# Mutational analysis of a minibinder against a sterol carrier protein

The starting design was an 87-residue minibinder that laid its strands against a methionine-rich, largely helical surface of a sterol carrier protein from Rhodobacterales.

Target sequence: MALQDIADGIRAGLSDMNFEGSLKFDCGKDGVIVLADRSATTQDQETDCTIRISRENLTRLLTGKLNPMTGVMMGKLKISGDMGVAMKLGQLLK

Starting design: SRRLTALGFAALEADEEGEEEEENEVERARLLDFDPNRRSGRIRIEYVRRGVRRVVIIPYTYDPATNIVEARSVDPNRRAAGFFRLQ

Co-folded model of the target and the binder:
């Protein structure tokens, strides 16, 4: 699944939510997904929070196949910056 | 005294593979050596895993701007990660 397809899916989900703040999924060479202003794009910018994760593990995270805390523990994702933003996103995606 | 609210926590025993396992329920968490000027120390976490009470003591870092405590250990005998809000 290409990163743009993932971003489009996130954008559709965000249209029904009140996500405040900015967060980036940094997938390395595959690019980024930036969540800001109630939208999701693949254009990079500075954000309050960054989650470093492979494209494959991002798909698993968003489809409920990867538990976020287990992922952090196993080194499959790393959260940096404003952790409160990441926690708010996690609660909205439940 | 200030309280810690668990936002999420997972831990594995030394002989486990738990990539897809659910998070563990935290019963109690306490910072052992909190100093607002150091922003790091050790956290004691009491949790339940597979019906058994466990305790782990692992390093944490603290962000005063968000009041979030991040706890993580990569020690093979104490693999664990969690986030807590200090209130």
């Amino acid at each position: 699944m290409a990163l743009q397809d993932i971003a489009d899916g996130i954008r559709a989900g965000l249209s029904d939510m009140n996500f405040e703040g900015s967060l980036k999924f940094d997938c390395g060479k595959d690019g980024v997904i930036v969540l800001a202003d109630r939208s999701a794009t693949t254009q990079d910018q500075e954000t309050d929070c960054t989650i470093r994760i492979s494209r494959e593990n991002l798909t698993r995270l968003l489809t409920g196949k990867l538990n976020p805390m287990t992922g952090v523990m196993m080194g499959k994702l790393k959260i940096s910056g404003d952790m409160g933003v990441a926690m708010k996103l996690g609660q909205l995606l439940k | 005294s200030r309280r810690l609210t668990a936002l999420g926590f997972a831990a594995l025993e030394a002989d486990e593979e738990g990539e897809e396992e659910e998070e563990n329920e935290v019963e109690r968490a306490r910072l052992l050596d909190f100093d607002p000027n150091r922003r790091s120390g050790r956290i004691r976490i009491e949790y339940v895993r597979r019906g058994v009470r466990r305790v782990v003591i692992i390093p944490y870092t603290y962000d005063p701007a968000t009041n979030i405590v991040e706890a993580r250990s990569v020690d093979p005998n104490r693999r664990a990660a969690g986030f807590f809000r200090l209130q």

On binder strand 1, L7, A10 and L12 rested against target M87, M69 and M73, respectively. On strand 6, R79 and A81 met the target around M73, while F83 lay among target M69, V72, I79, M83 and M87. In a binder loop, E19 formed a salt bridge with target K76. All structures and binding outcomes described here were predicted by computation, not measured.

## 1. L12M and R79I

Binder L12 had contacted target M73, and binder R79 both M73 and M74. Together, L12M and R79I rendered the binder less sticky in the prediction. No reliable pose emerged to explain the loss, and the starting design was retained.

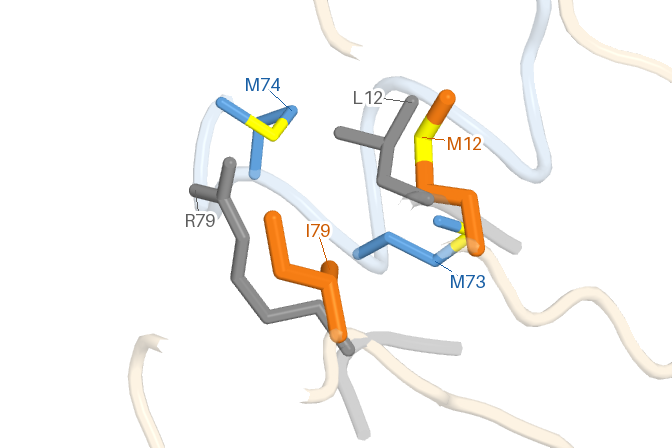
R79I and L12M beside target M73 and M74, with old side chains gray, new ones orange and target residues blue. Here and below, any dashes link polar atoms that lie close in one sampled model; some don't hold up in repeat predictions, and the text doesn't count them.

## 2. E20M

Binder loop residue E20 had no lasting contact with the target. With E20M, the mutant was predicted to bind about as tightly as the starting design. The methionine reached target T70, apparently to little benefit, and was not kept.

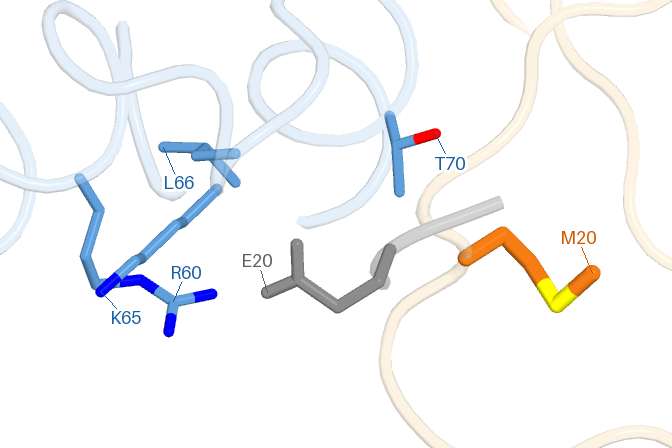
E20M with target R60, K65, L66 and T70.

## 3. E20D and A81I

E20D shortened the same loop residue, while A81I enlarged a strand 6 residue touching target V72 and M73. Predicted binding went up, and both mutations were carried forward.

Binder D20 met target L66, formed a salt bridge with K76 and shared a backbone hydrogen bond with N67. Binder I81 kept the alanine's partners, binder E21 reached target K65, and binder E23 and R72 lost contacts. Loop anchoring, fuller hydrophobic packing or both may have helped.

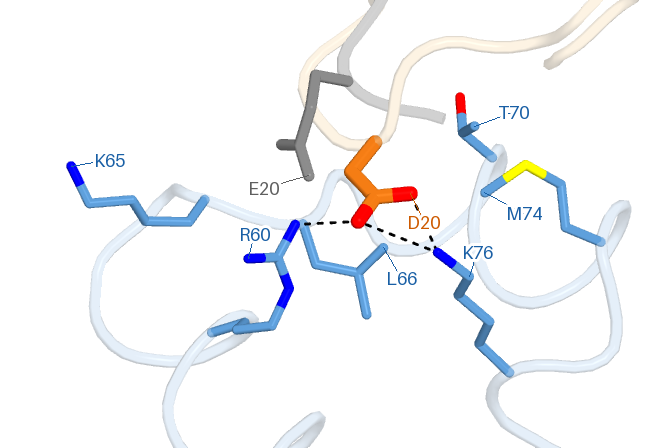
E20D with target R60, K65, L66 and K76.

## 4. F9R, A11L, E22R and R79F

On binder strand 1, F9 and A11 had grazed target M69 and M73, respectively. Loop residue E22 had a backbone hydrogen bond to target T70, and binder R79 lay against target M73. The four mutations sharply reduced predicted binding and were discarded. Without a dependable pose, the cause remained unclear.

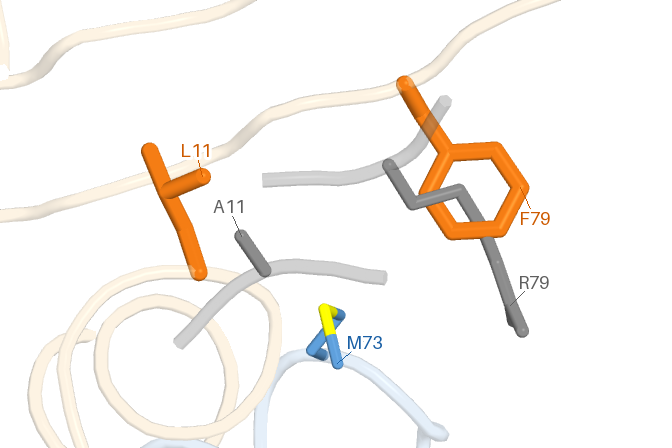
R79F and A11L near target M73, with the mutant laid onto the earlier design's pose.

## 5. G8A

Binder G8, on strand 1, had only brushed target M69. With G8A, the modelled interaction kept roughly the strength of the best design so far. Binder A8 and I81 both settled against target M69 without evident advantage, and the glycine was retained.

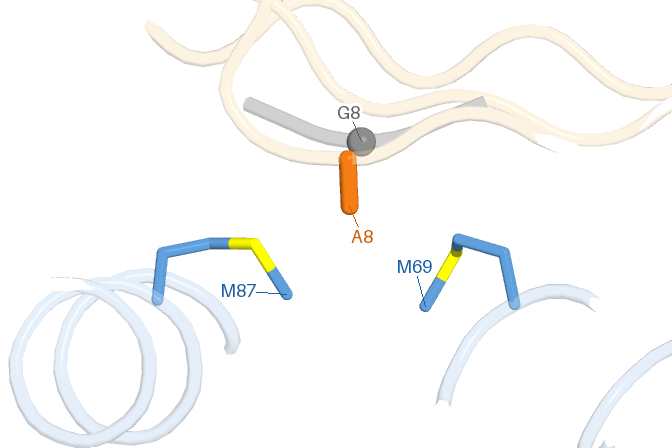
G8A with target M69 and M87.

## 6. D20S and E70K

Binder D20 had engaged target L66, N67 and K76, whereas binder E70, on strand 5, had no regular partner. The mutant bearing D20S and E70K was predicted to stick far worse than the best design so far and was dropped. It could not be placed reliably. Losing the salt bridge may have contributed, as may the charge reversal at position 70.

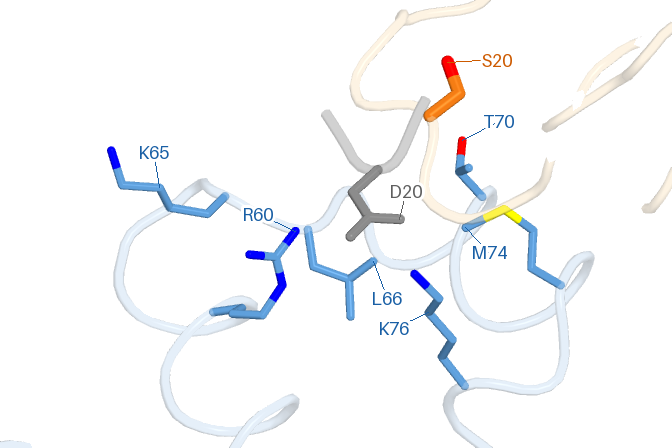
D20S near target R60, L66 and K76, with the mutant laid onto the earlier design's pose.

## 7. D20F

D20F alone replaced the aspartate paired with target K76. It left the binder less sticky by prediction and was rejected. No trustworthy pose was found, but an uncharged ring cannot form a salt bridge, which suggested that the acid mattered once the loop was engaged.

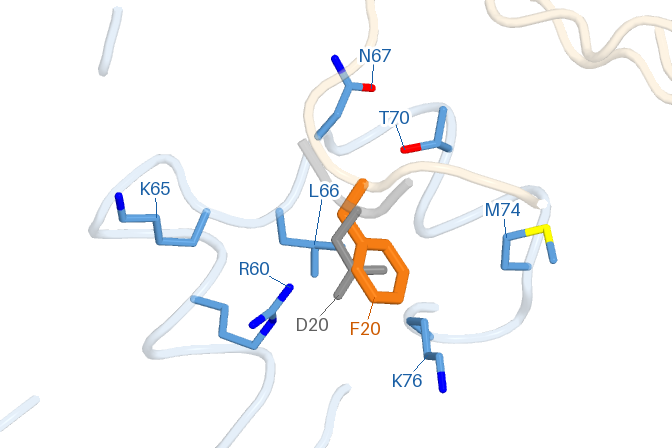
D20F with target R60, L66, N67 and K76.

## 8. G18Y and E22L

In the binder loop, G18 had skimmed target M74, and E22 had a backbone hydrogen bond to target T70. G18Y with E22L gave a looser predicted binder, and neither was kept. The tyrosine lay against target T70, M74 and K76, but the hydrogen bond disappeared. That loss, or reduced loop flexibility, may have outweighed the added packing.

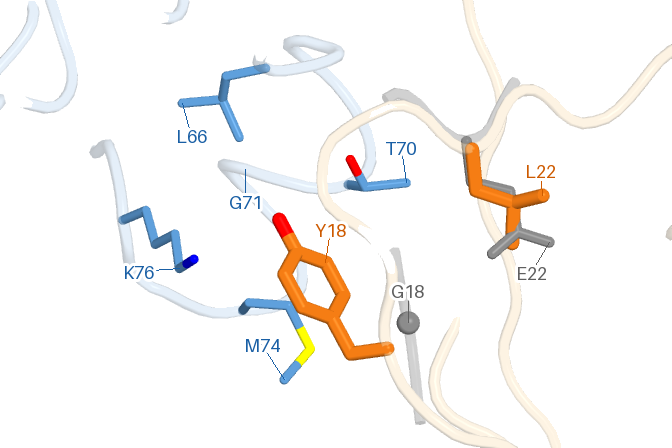
G18Y and E22L with target T70, M74 and K76.

## 9. E21D, I81L and F83Y

Binder loop residue E21 had touched target K65. On strand 6, I81 had met target V72 and M73, and F83 target M69, M83 and M87. Computed binding rose with the three mutations, and all were adopted.

Each position kept its partners, and L81 added target M69. Binder L7 gained target Q91, although R79 lost its packing against target M73. Leucine may have fitted the methionines better, but its contribution was not isolated.

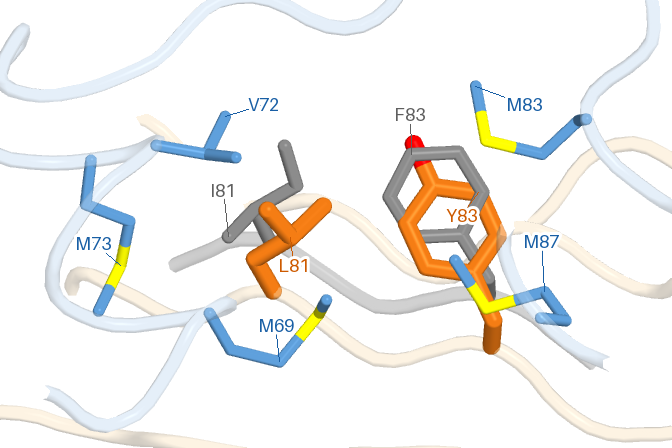
F83Y and I81L with target M69, V72, M73, M83 and M87.

## 10. A11N

Binder A11 had made only glancing contact with target M73. A11N greatly reduced predicted binding and was discarded. The asparagine had no persistent partner, so the contacts did not explain the drop. A larger, polar residue may have disturbed strand 1 within the binder's own fold.

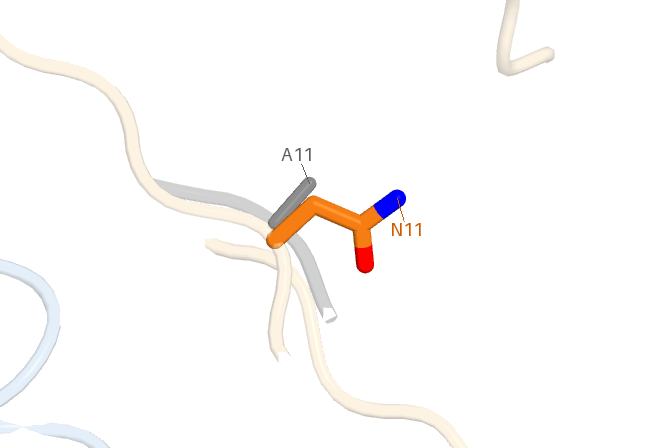
A11N, with no target residue close enough to be drawn.

## 11. F9Y, E22S, R79K and L81I

Binder F9 had grazed target N67 and M69, E22 and R79 had hydrogen-bonded to target N67 and M73, respectively, and L81 had covered target M69, V72 and M73. The mutant's modelled interaction lost much strength, and it was set aside.

Binder I81 kept the leucine's partners and K79 rested on target M73, but both hydrogen bonds vanished, as did contacts with target K65 and Q91. These losses plausibly added up.

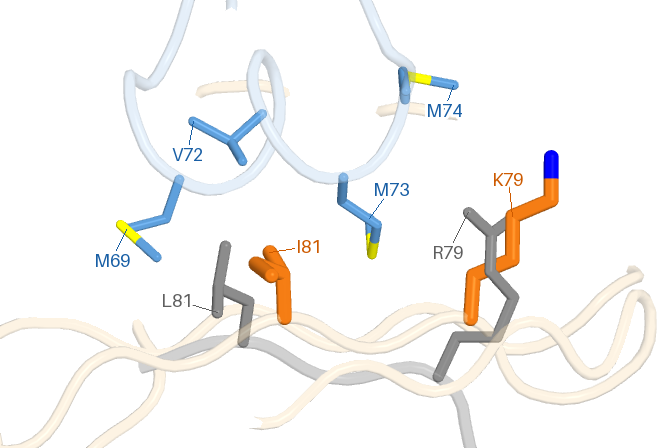
L81I and R79K with target M69, V72, M73 and M74.

## 12. G8A

Binder G8 still only brushed target M69, now in a design containing D21, L81 and Y83. The binder bearing G8A was predicted to stick better and became the best design so far. Its methyl group again pressed against target M69. Since the same mutation had earlier been neutral, its value probably depended on the surrounding side chains.

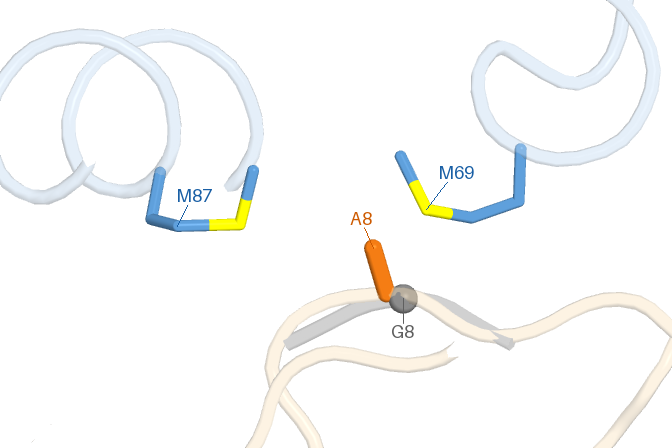
G8A beside target M69 and M87.

## 13. D20E, V74E, A80L and R85E

Binder D20 now only skimmed target N67 and T70. On strand 6, A80 grazed target M73, while R85, like loop residue V74, had no stable partner. The four mutations made the binder stickier in the prediction and were carried forward.

Binder E20 formed salt bridges with target R60 and K76, lay against L66 and M74, and bonded to the N67 backbone, while binder E19 lost its bridge. The other three mutated residues gained no contacts. Glutamate's longer reach was a plausible cause, though the binder's added negative charge could also have helped.

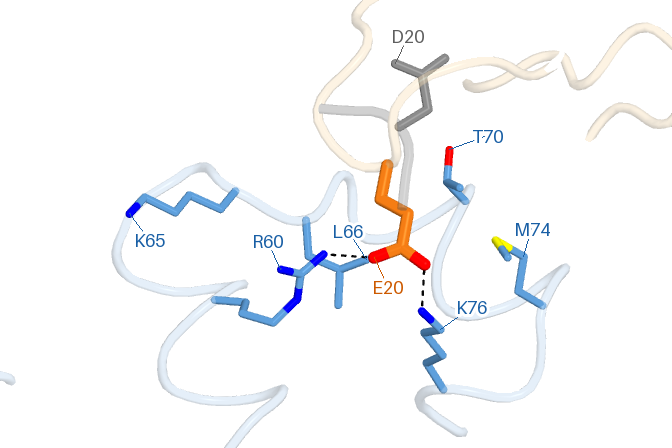
D20E with target R60, L66, M74 and K76.

## 14. A10Q, D21Q and R79Y

Binder A10 had sat against target M69 and T70, D21 had touched target K65, and R79 had bonded to the backbone of target M73. Predicted binding fell steeply with the three mutations, and none was kept.

Binder Q10 gained hydrogen bonds to target N67 and T70, but Q21 shifted to target G64, Y79 scarcely reached target M73, and E20 ceded target R60 to binder E19. Bulk at position 10 or loss of the arginine may have displaced the interface.

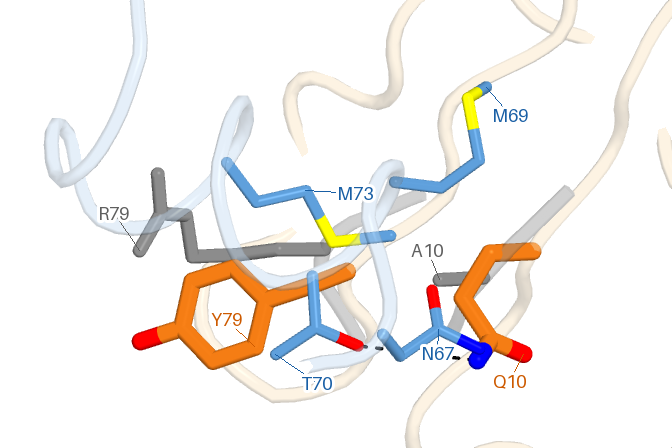
A10Q and R79Y with target N67, M69, T70 and M73.

## 15. A11G and R79S

Binder A11 had lightly touched target M73, which binder R79 held by packing and a hydrogen bond. A11G with R79S greatly reduced expected binding and was rejected. No credible pose remained. A more flexible strand 1 or the missing arginine could have been responsible.

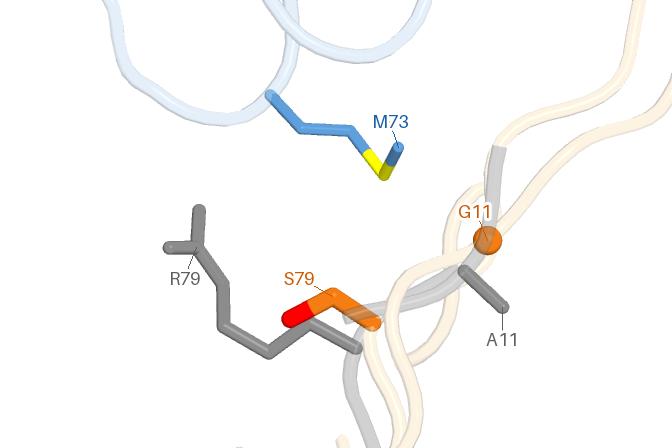
R79S and A11G with target M73.

## 16. L12F, E20D and Y83L

Binder L12 had contacted target M73, E20 had bridged target R60 and K76, and Y83 had covered target M69, M83 and M87. The mutant's computed interaction was far weaker than that of the best design so far, and it was dropped. With three contact sites altered and no reliable pose, no single cause could be assigned.

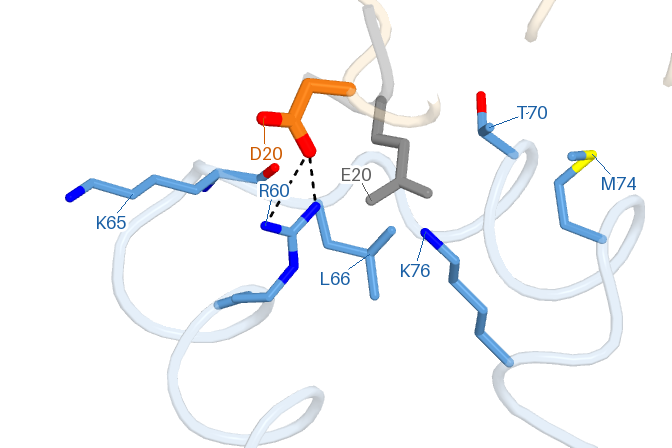
E20D beside target R60, L66, M74 and K76.

## 17. L12R

L12R alone replaced the strand 1 leucine resting on target M73. The mutant was predicted to stick far worse and was not kept. The arginine reached target T70, M73 and M74, but the binder loop lost its salt bridge to target R60 and a hydrogen bond to N67. A positive charge probably suited the methionines poorly and unsettled the acidic loop.

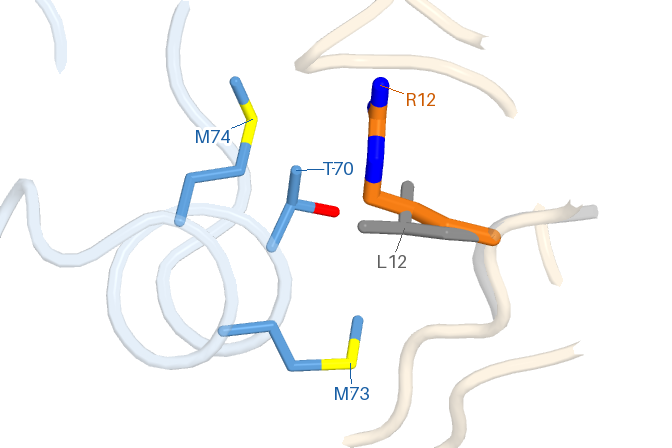
L12R with target T70, M73 and M74.

## The final design and the target's preferences

Mutant 13 was the best overall, with far stronger predicted binding than the start. It differed by G8A, E21D, V74E, A80L, A81L, F83Y and R85E, and its interface was modelled with confidence.

Final design: SRRLTALAFAALEADEEGEEDEENEVERARLLDFDPNRRSGRIRIEYVRRGVRRVVIIPYTYDPATNIVEARSEDPNRRLLGYFELQ

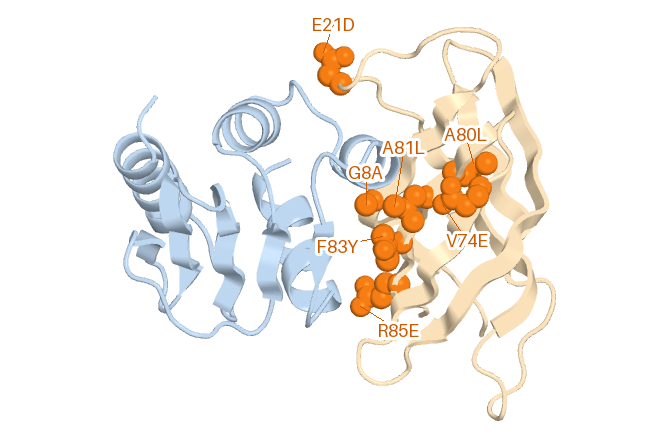
The final complex, with the target pale blue, the binder pale orange and side chains that differ from the start as orange spheres.

The predictions favored a hydrophobic binder face over target M69, V72, M73, M83 and M87. It comprised alanines at 8 and 10, leucines at 7, 12 and 81, isoleucine at 68 and an aromatic ring at 83. Beside it they favored an acidic loop, with E20 reaching target R60 and K76, D21 against target K65, and backbone hydrogen bonds to target N67. Several of these preferences rested on grouped mutations, and positions 7 and 68 were never varied.

The clearest substitutions to avoid were asparagine at binder position 11, arginine at 12 and phenylalanine at 20, each of which lowered predicted binding alone. Every mutant lacking binder A11 or R79 also fared worse, although R79 was never changed by itself. Extra contacts from larger side chains did not improve the predictions when the loop's anchoring bonds were lost in exchange.